Scientist: The target is a DUF3781 domain-containing protein, and the site spans a helix, several strands and nearby loops.

Target sequence: MFDKTSGNKIAEEKILLDHMDKIHTTEMGVERIKKNLKIEDADVVEYCKNRILEKNCKIYKQGKNWYCETDHVKITINSYSYTIITAHIKKRNEREDFRAVAE

Starting minibinder, 64 residues: LLRQFESLFHRFAMDEISERRARRRARRLARRLSGEWQRRFREVRSAKQLYRYMDAVLRALMAQ

The two are predicted to dock like this:
Amino acid sequence: MFDKTSGNKIAEEKILLDHMDKIHTTEMGVERIKKNLKIEDADVVEYCKNRILEKNCKIYKQGKNWYCETDHVKITINSYSYTIITAHIKKRNEREDFRAVAE
Amino acid sequence: LLRQFESLFHRFAMDEISERRARRRARRLARRLSGEWQRRFREVRSAKQLYRYMDAVLRALMAQ
Repeated sequence: MFDKTSGNKIAEEKILLDHMDKIHTTEMGVERIKKNLKIEDADVVEYCKNRILEKNCKIYKQGKNWYCETDHVKITINSYSYTIITAHIKKRNEREDFRAVAE
Repeated sequence: LLRQFESLFHRFAMDEISERRARRRARRLARRLSGEWQRRFREVRSAKQLYRYMDAVLRALMAQ
């Protein structure tokens, strides 16, 4: 008998991780992510994919988007097309809240 | 055209506009695309299909 309490979250995480090669963004997405994460000539898609692969990355779906959250950044990916919509450096209060919960 | 599609795509993904409004604007923009893209738009029935359509258009336009 399958346990469904966490099945949807686990299924969505597996779907994302199994299709990392499909992750991409748009021209405006590159501009937005570079500005928000303060990265210059780095490949923003590769940067985000490396964050997603971190063991402490929380991956969850709300509505049509996956949210991938580390202690530093939060990445928004559309689950229908695997498009990185945006990414942000977490603000001080978000990092403090995240750390306090983990402790 | 590309930037107009991108702006629409982003706003829809971030829930800044409704599906109905996004679909209406996408239809208007699609009239400026090739006949194949216009035909494919007629098959869009759901939010998921609309989002995939816009993403496919953006990827095609960026590849040119």

How do they meet?

Colleague: Binder helix 1 runs past target T26, M28, I85 and K64, while helix 4 faces target H24 and Y80. All structures and outcomes here are computed predictions, not laboratory measurements. Each variant is compared with the parent, the best design so far.

Scientist: Take F9S/R59E. Binder F9 rests against target T26, T83 and I85, and R59 against target H24.

Colleague: It ranks far worse, with no reliable placement on the target. Losing the aromatic packing could explain that, but so could the charge reversal.

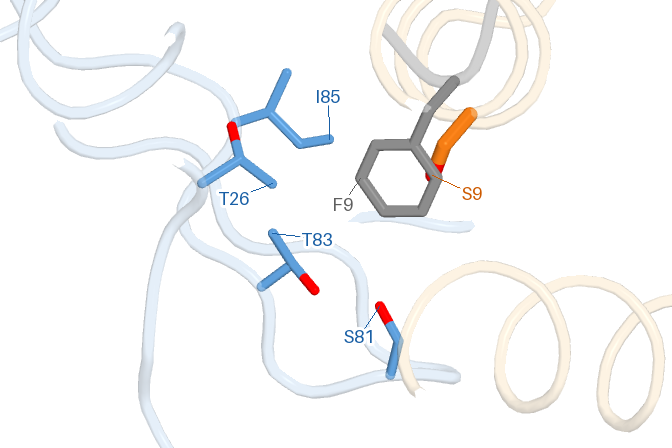
F9S beside target T26, S81, T83 and I85, with the old side chain gray, the new one orange and target residues blue. Each close-up shows one of several predicted models, with close polar atoms joined by dashes; some don't hold up in repeat predictions, and the text doesn't count them.

Scientist: What about K48R, where the lysine lies against target Y80?

Colleague: The ranking hardly moves. Arginine also meets Y80, so one long, positive side chain seems to substitute for another.

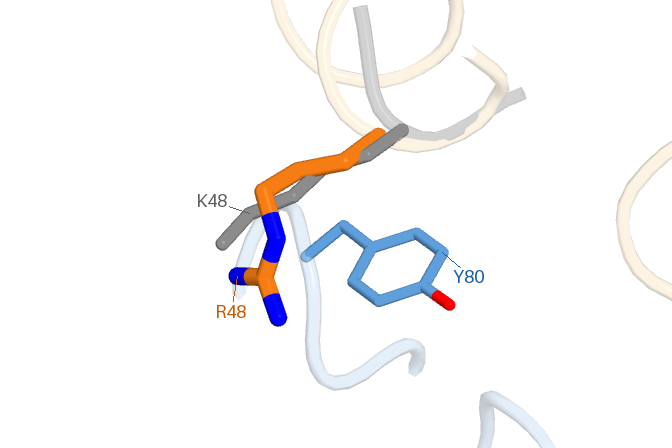
K48R beside target Y80.

Scientist: And F12D/K48L? That changes the same lysine, plus F12, whose backbone hydrogen-bonds to target K64.

Colleague: The pair is predicted to be very harmful. No dependable complex emerges, so contacts cannot tell us which change is responsible.

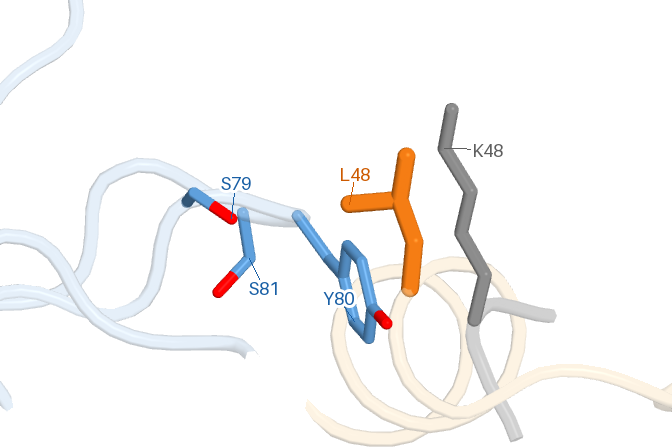
K48L overlaid on the parent's pose, with target S79, Y80 and S81.

Scientist: Binder H10 touches target R32. How does H10D fare?

Colleague: It ranks far worse, and its placement is uncertain. Aspartate near arginine sounds attractive, but a short, charged side chain may be costly beside the nonpolar target M28 and I85.

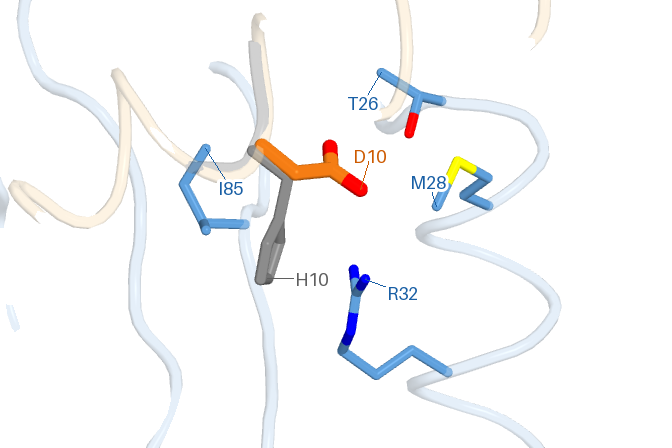
H10D overlaid on the parent's pose, with target T26, M28, R32 and I85.

Scientist: Y51I replaces a tyrosine lying against target N78 and Y80. What happens?

Colleague: It ranks far better and becomes the parent. Isoleucine keeps the Y80 contact, binder F12 now leans on target K64, and binder H10 leaves R32. Perhaps the compact side chain lets the helices settle more comfortably.

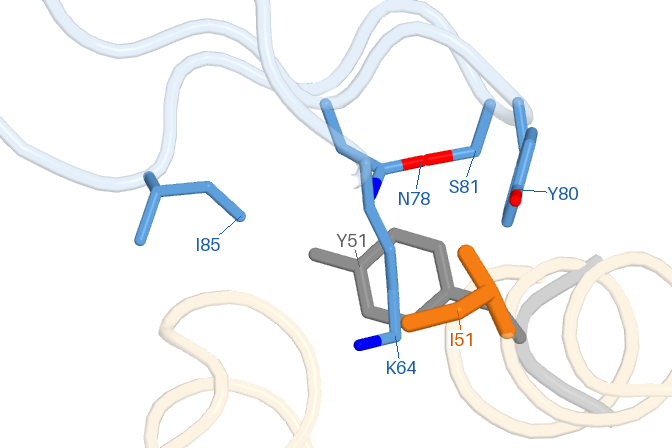
Y51I with target K64, N78, Y80, S81 and I85.

Scientist: How does K48R, at the target Y80 contact, do in this parent?

Colleague: It comes out about level and is not kept. Arginine stays on Y80, and binder F9 gains contact with target T26.

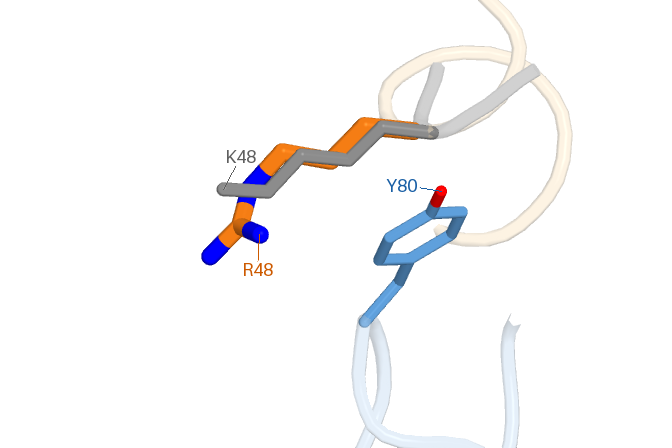
K48R next to target Y80.

Scientist: Consider S7I/F12Y. S7 has no steady partner, while F12 meets target K64 through packing and a backbone hydrogen bond.

Colleague: This variant is superior by the score, and both changes carry forward. I7 reaches target M28, and Y12 preserves the K64 contacts. Binder R3 forms a salt bridge with target E31, and H10 bonds to the backbone of target I85, though E6 loses its hydrogen bond to target T26. Nonpolar packing on methionine is a plausible reason, but neither change is tested alone.

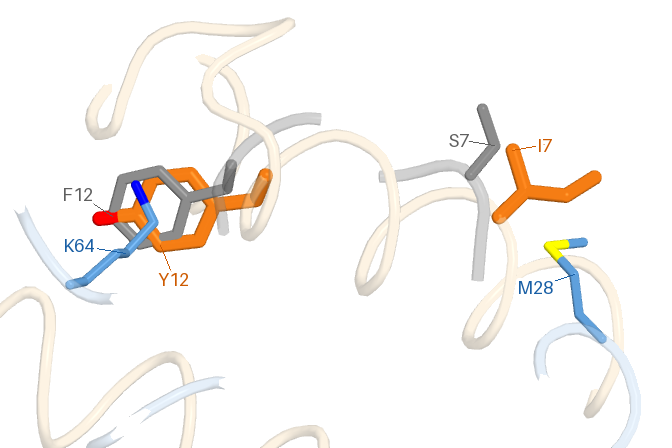
S7I/F12Y with target M28 and K64.

Scientist: What of R31S, in binder helix 2, where arginine has no lasting target contact?

Colleague: It is predicted to be harmless, without benefit, so the parent stays. Serine finds no partner either, as suits a position away from the interface.

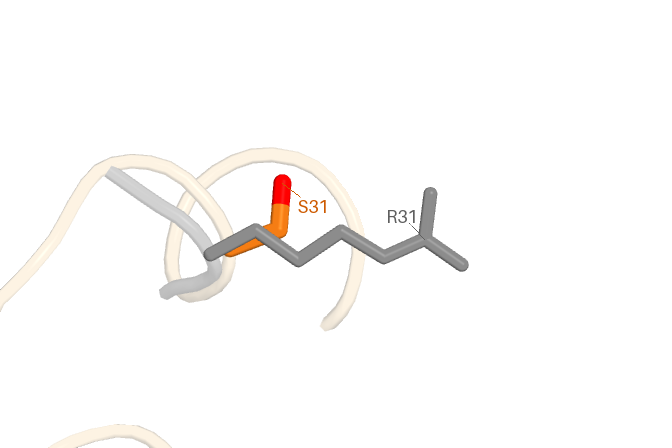
R31S, with no target residue close enough to draw.

Scientist: Now H10K/K48W. H10 hydrogen-bonds to target T26 and the I85 backbone, and nestles against M28 and I85. K48 touches target Y80.

Colleague: Together they are expected to hurt. W48 still meets Y80, but K10 trades the histidine's contacts for target R32, and binder R3 loses its salt bridge. Charge may again suit position 10 poorly, although tryptophan could contribute.

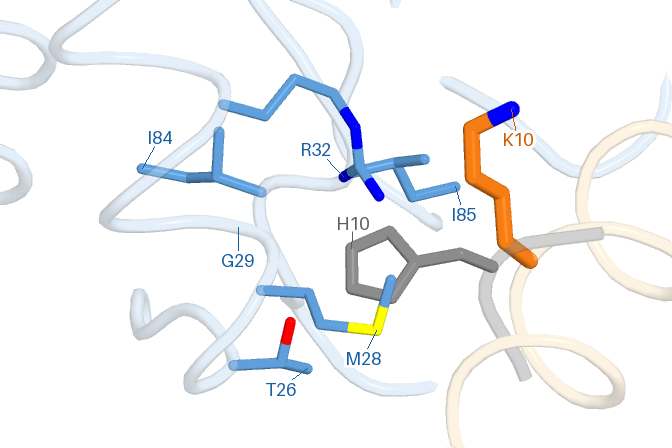
H10K with target T26, M28, G29, R32, I84 and I85.

Scientist: Binder A47 only grazes target Y80. What does A47E do?

Colleague: It ranks about the same and is not adopted. Glutamate adds a salt bridge to target K64 and a hydrogen bond to Y80. The cost of pulling these groups from water may cancel the gain.

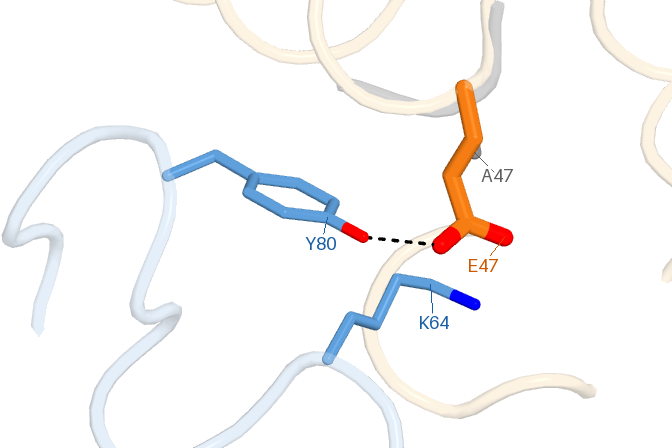
A47E with target K64 and Y80.

Scientist: And L58I, where leucine just brushes target T26?

Colleague: That is predicted to be helpful, and it joins the parent. Isoleucine sits against T26, while binder F9 loses that contact. Branching closer to the backbone may fit the threonine more snugly.

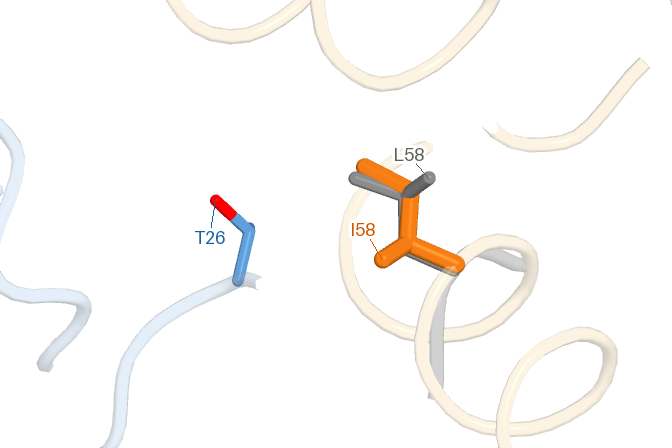
L58I beside target T26.

Scientist: H10M replaces the histidine that touches target M28 and hydrogen-bonds to T26 and I85. What is the result?

Colleague: The ranking is essentially unchanged, so histidine stays. Methionine retains only M28, but binder L2, E6 and M14 gain contacts with target E27, T26 and T76, respectively. The histidine's hydrogen bonds appear replaceable when the substitute is uncharged and can pack.

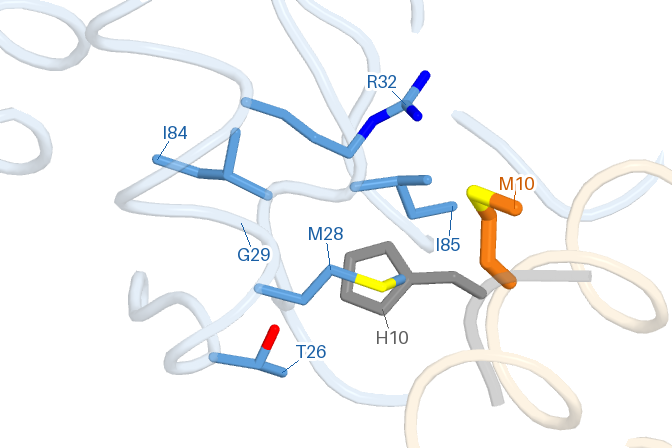
H10M with target T26, M28, G29, R32, I84 and I85.

Scientist: In K48Q/R52P, both old residues meet target Y80, with R52 hydrogen-bonding to its backbone. How does that compare?

Colleague: It is inferior by the score. Both new residues touch Y80, but the hydrogen bond is gone. Proline may also strain helix 4, though its effect is not isolated.

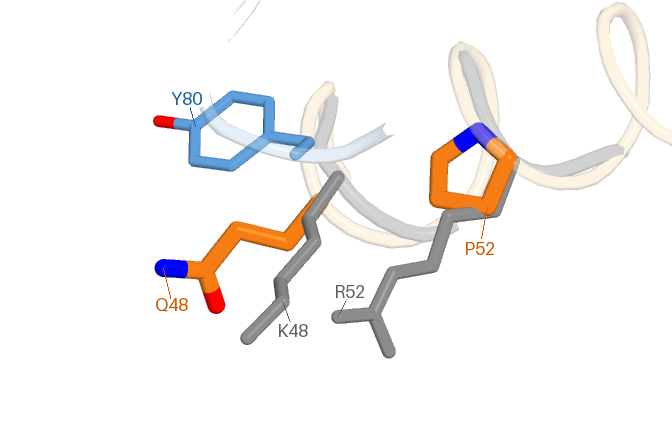
K48Q/R52P beside target Y80.

Scientist: Binder I51 currently contacts target N78 and Y80. What about I51W?

Colleague: It ranks worse. Tryptophan keeps both partners and adds target K64, but binder I58 comes off T26. With tyrosine also trailing isoleucine, a large ring here probably disturbs how the helix sits.

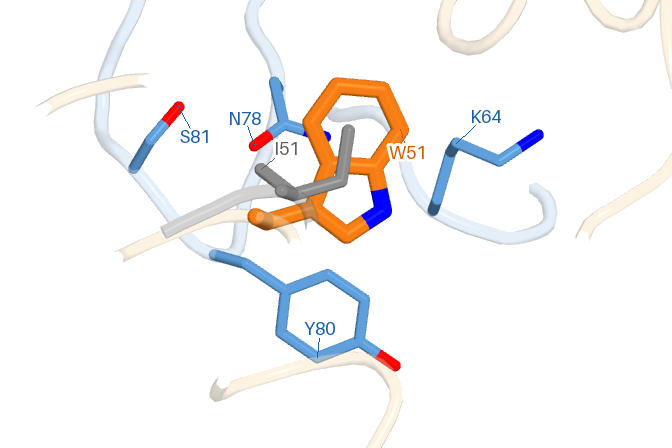
I51W with target K64, N78, Y80 and S81.

Scientist: M14S shortens a side chain resting on target I85. Does that matter?

Colleague: It is predicted to be harmless, but is not kept. Serine scarcely reaches I85, suggesting that the methionine's contact contributes little.

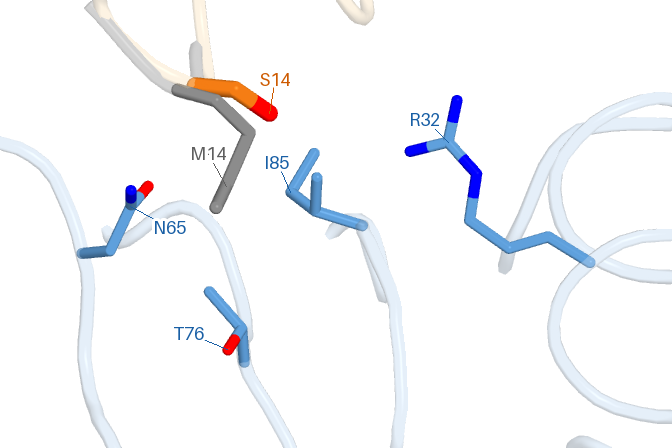
M14S with target R32, N65, T76 and I85.

Scientist: M14V/D55L changes that same I85 partner, plus an aspartate that hydrogen-bonds to target H24 and T83 and touches S81. How does it rank?

Colleague: Worse than the parent. V14 holds on to I85, while L55 merely lies against H24. Binder R59 gains a hydrogen bond to H24, but E6 and I58 leave T26. Since position 14 tolerates serine, losing the aspartate's bonds is the likelier cause.

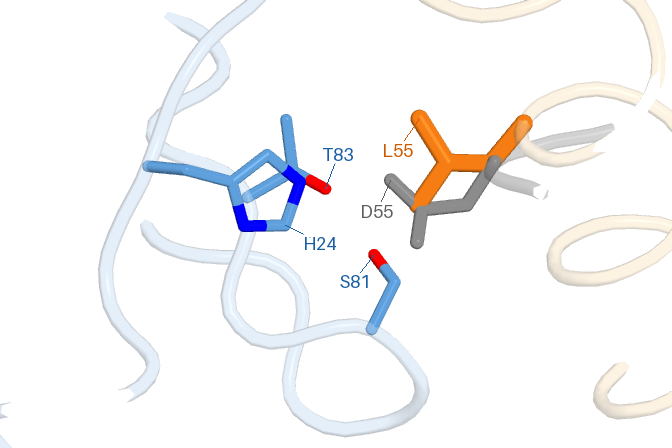
D55L with target H24, S81 and T83.

Scientist: Then there is E6Y/K48M. E6 touches target T26 and M28 and hydrogen-bonds to the backbone of E27 and M28, while K48 meets target Y80.

Colleague: This pair is expected to hurt badly. M48 retains Y80, but Y6 gives up the backbone bonds, touching target M28 and G29 and bonding to R32. Binder R3, I7 and H10 also lose contacts. Glutamate probably caps the start of the target helix in a way tyrosine cannot, though K48M may share the blame.

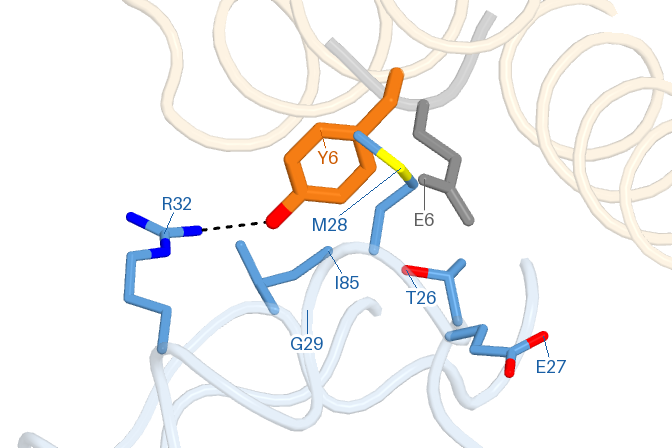
E6Y with target T26, E27, M28, G29, R32 and I85.

Scientist: While making those backbone bonds, E6 sits near the like charge of target E27. What does E6Q do?

Colleague: It ranks about even, and glutamate remains. Glutamine keeps the backbone bonds and adds one to target T26. Accepting hydrogen bonds seems to matter more here than charge.

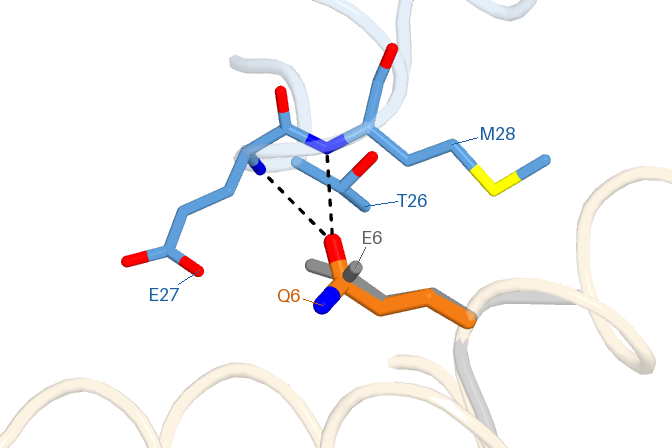
E6Q with target T26, E27 and M28.

Scientist: And K48R in the current parent, with lysine still against target Y80?

Colleague: It is predicted to be neutral, so lysine stays. Arginine meets Y80, and binder R52 now packs there too, without evident benefit.

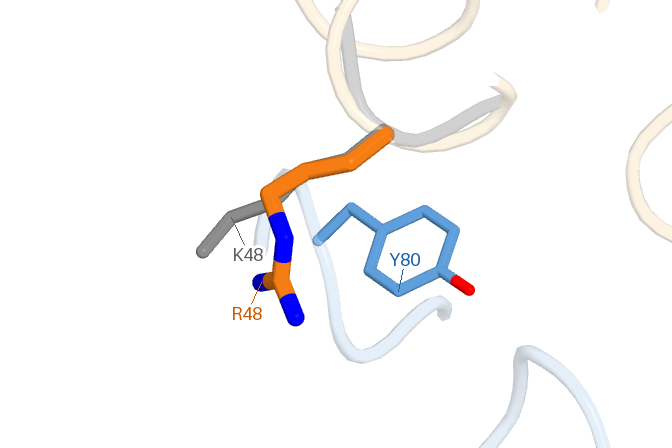
K48R alongside target Y80.

Scientist: Which design is best overall?

Colleague: The one carrying S7I/F12Y/Y51I/L58I, which ranks far better than the start and has a confidently predicted interface.

Its sequence: LLRQFEILFHRYAMDEISERRARRRARRLARRLSGEWQRRFREVRSAKQLIRYMDAVIRALMAQ

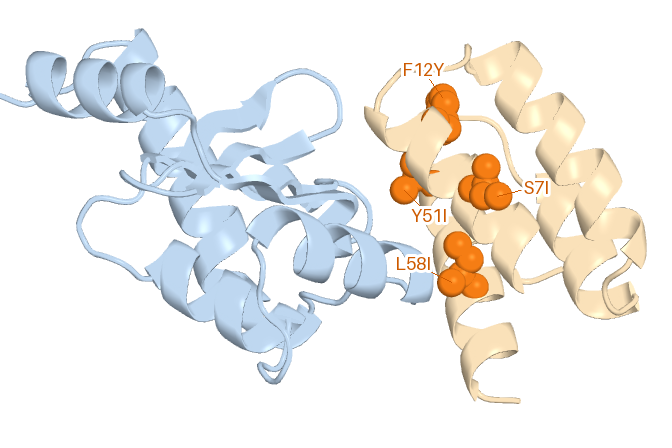
The final complex, with the target pale blue, the binder pale orange and side chains that differ from the start as orange spheres.

Scientist: So what does this target want from a binder?

Colleague: On helix 1, the predictions favor glutamate or glutamine at position 6 for the backbone of target E27 and M28, and histidine or methionine at 10 against M28. Isoleucine at 7, also on M28, and tyrosine at 12, on target K64, are favored as a pair. On helix 4, they favor compact isoleucines at 51, against target Y80, and at 58, against target T26.

Paired changes suggest, less firmly, keeping binder F9 on target T83 and I85, R52 bonded to the target Y80 backbone, and D55 bonded to target H24 and T83. Positions 14, 31 and 47 tolerate the single changes tried, and 48 accepts arginine.

The predictions argue against aspartate at 10 and large rings at 51, and probably against lysine at 10, tyrosine at 6 and proline at 52. Extra contacts alone are no reason to expect tighter binding.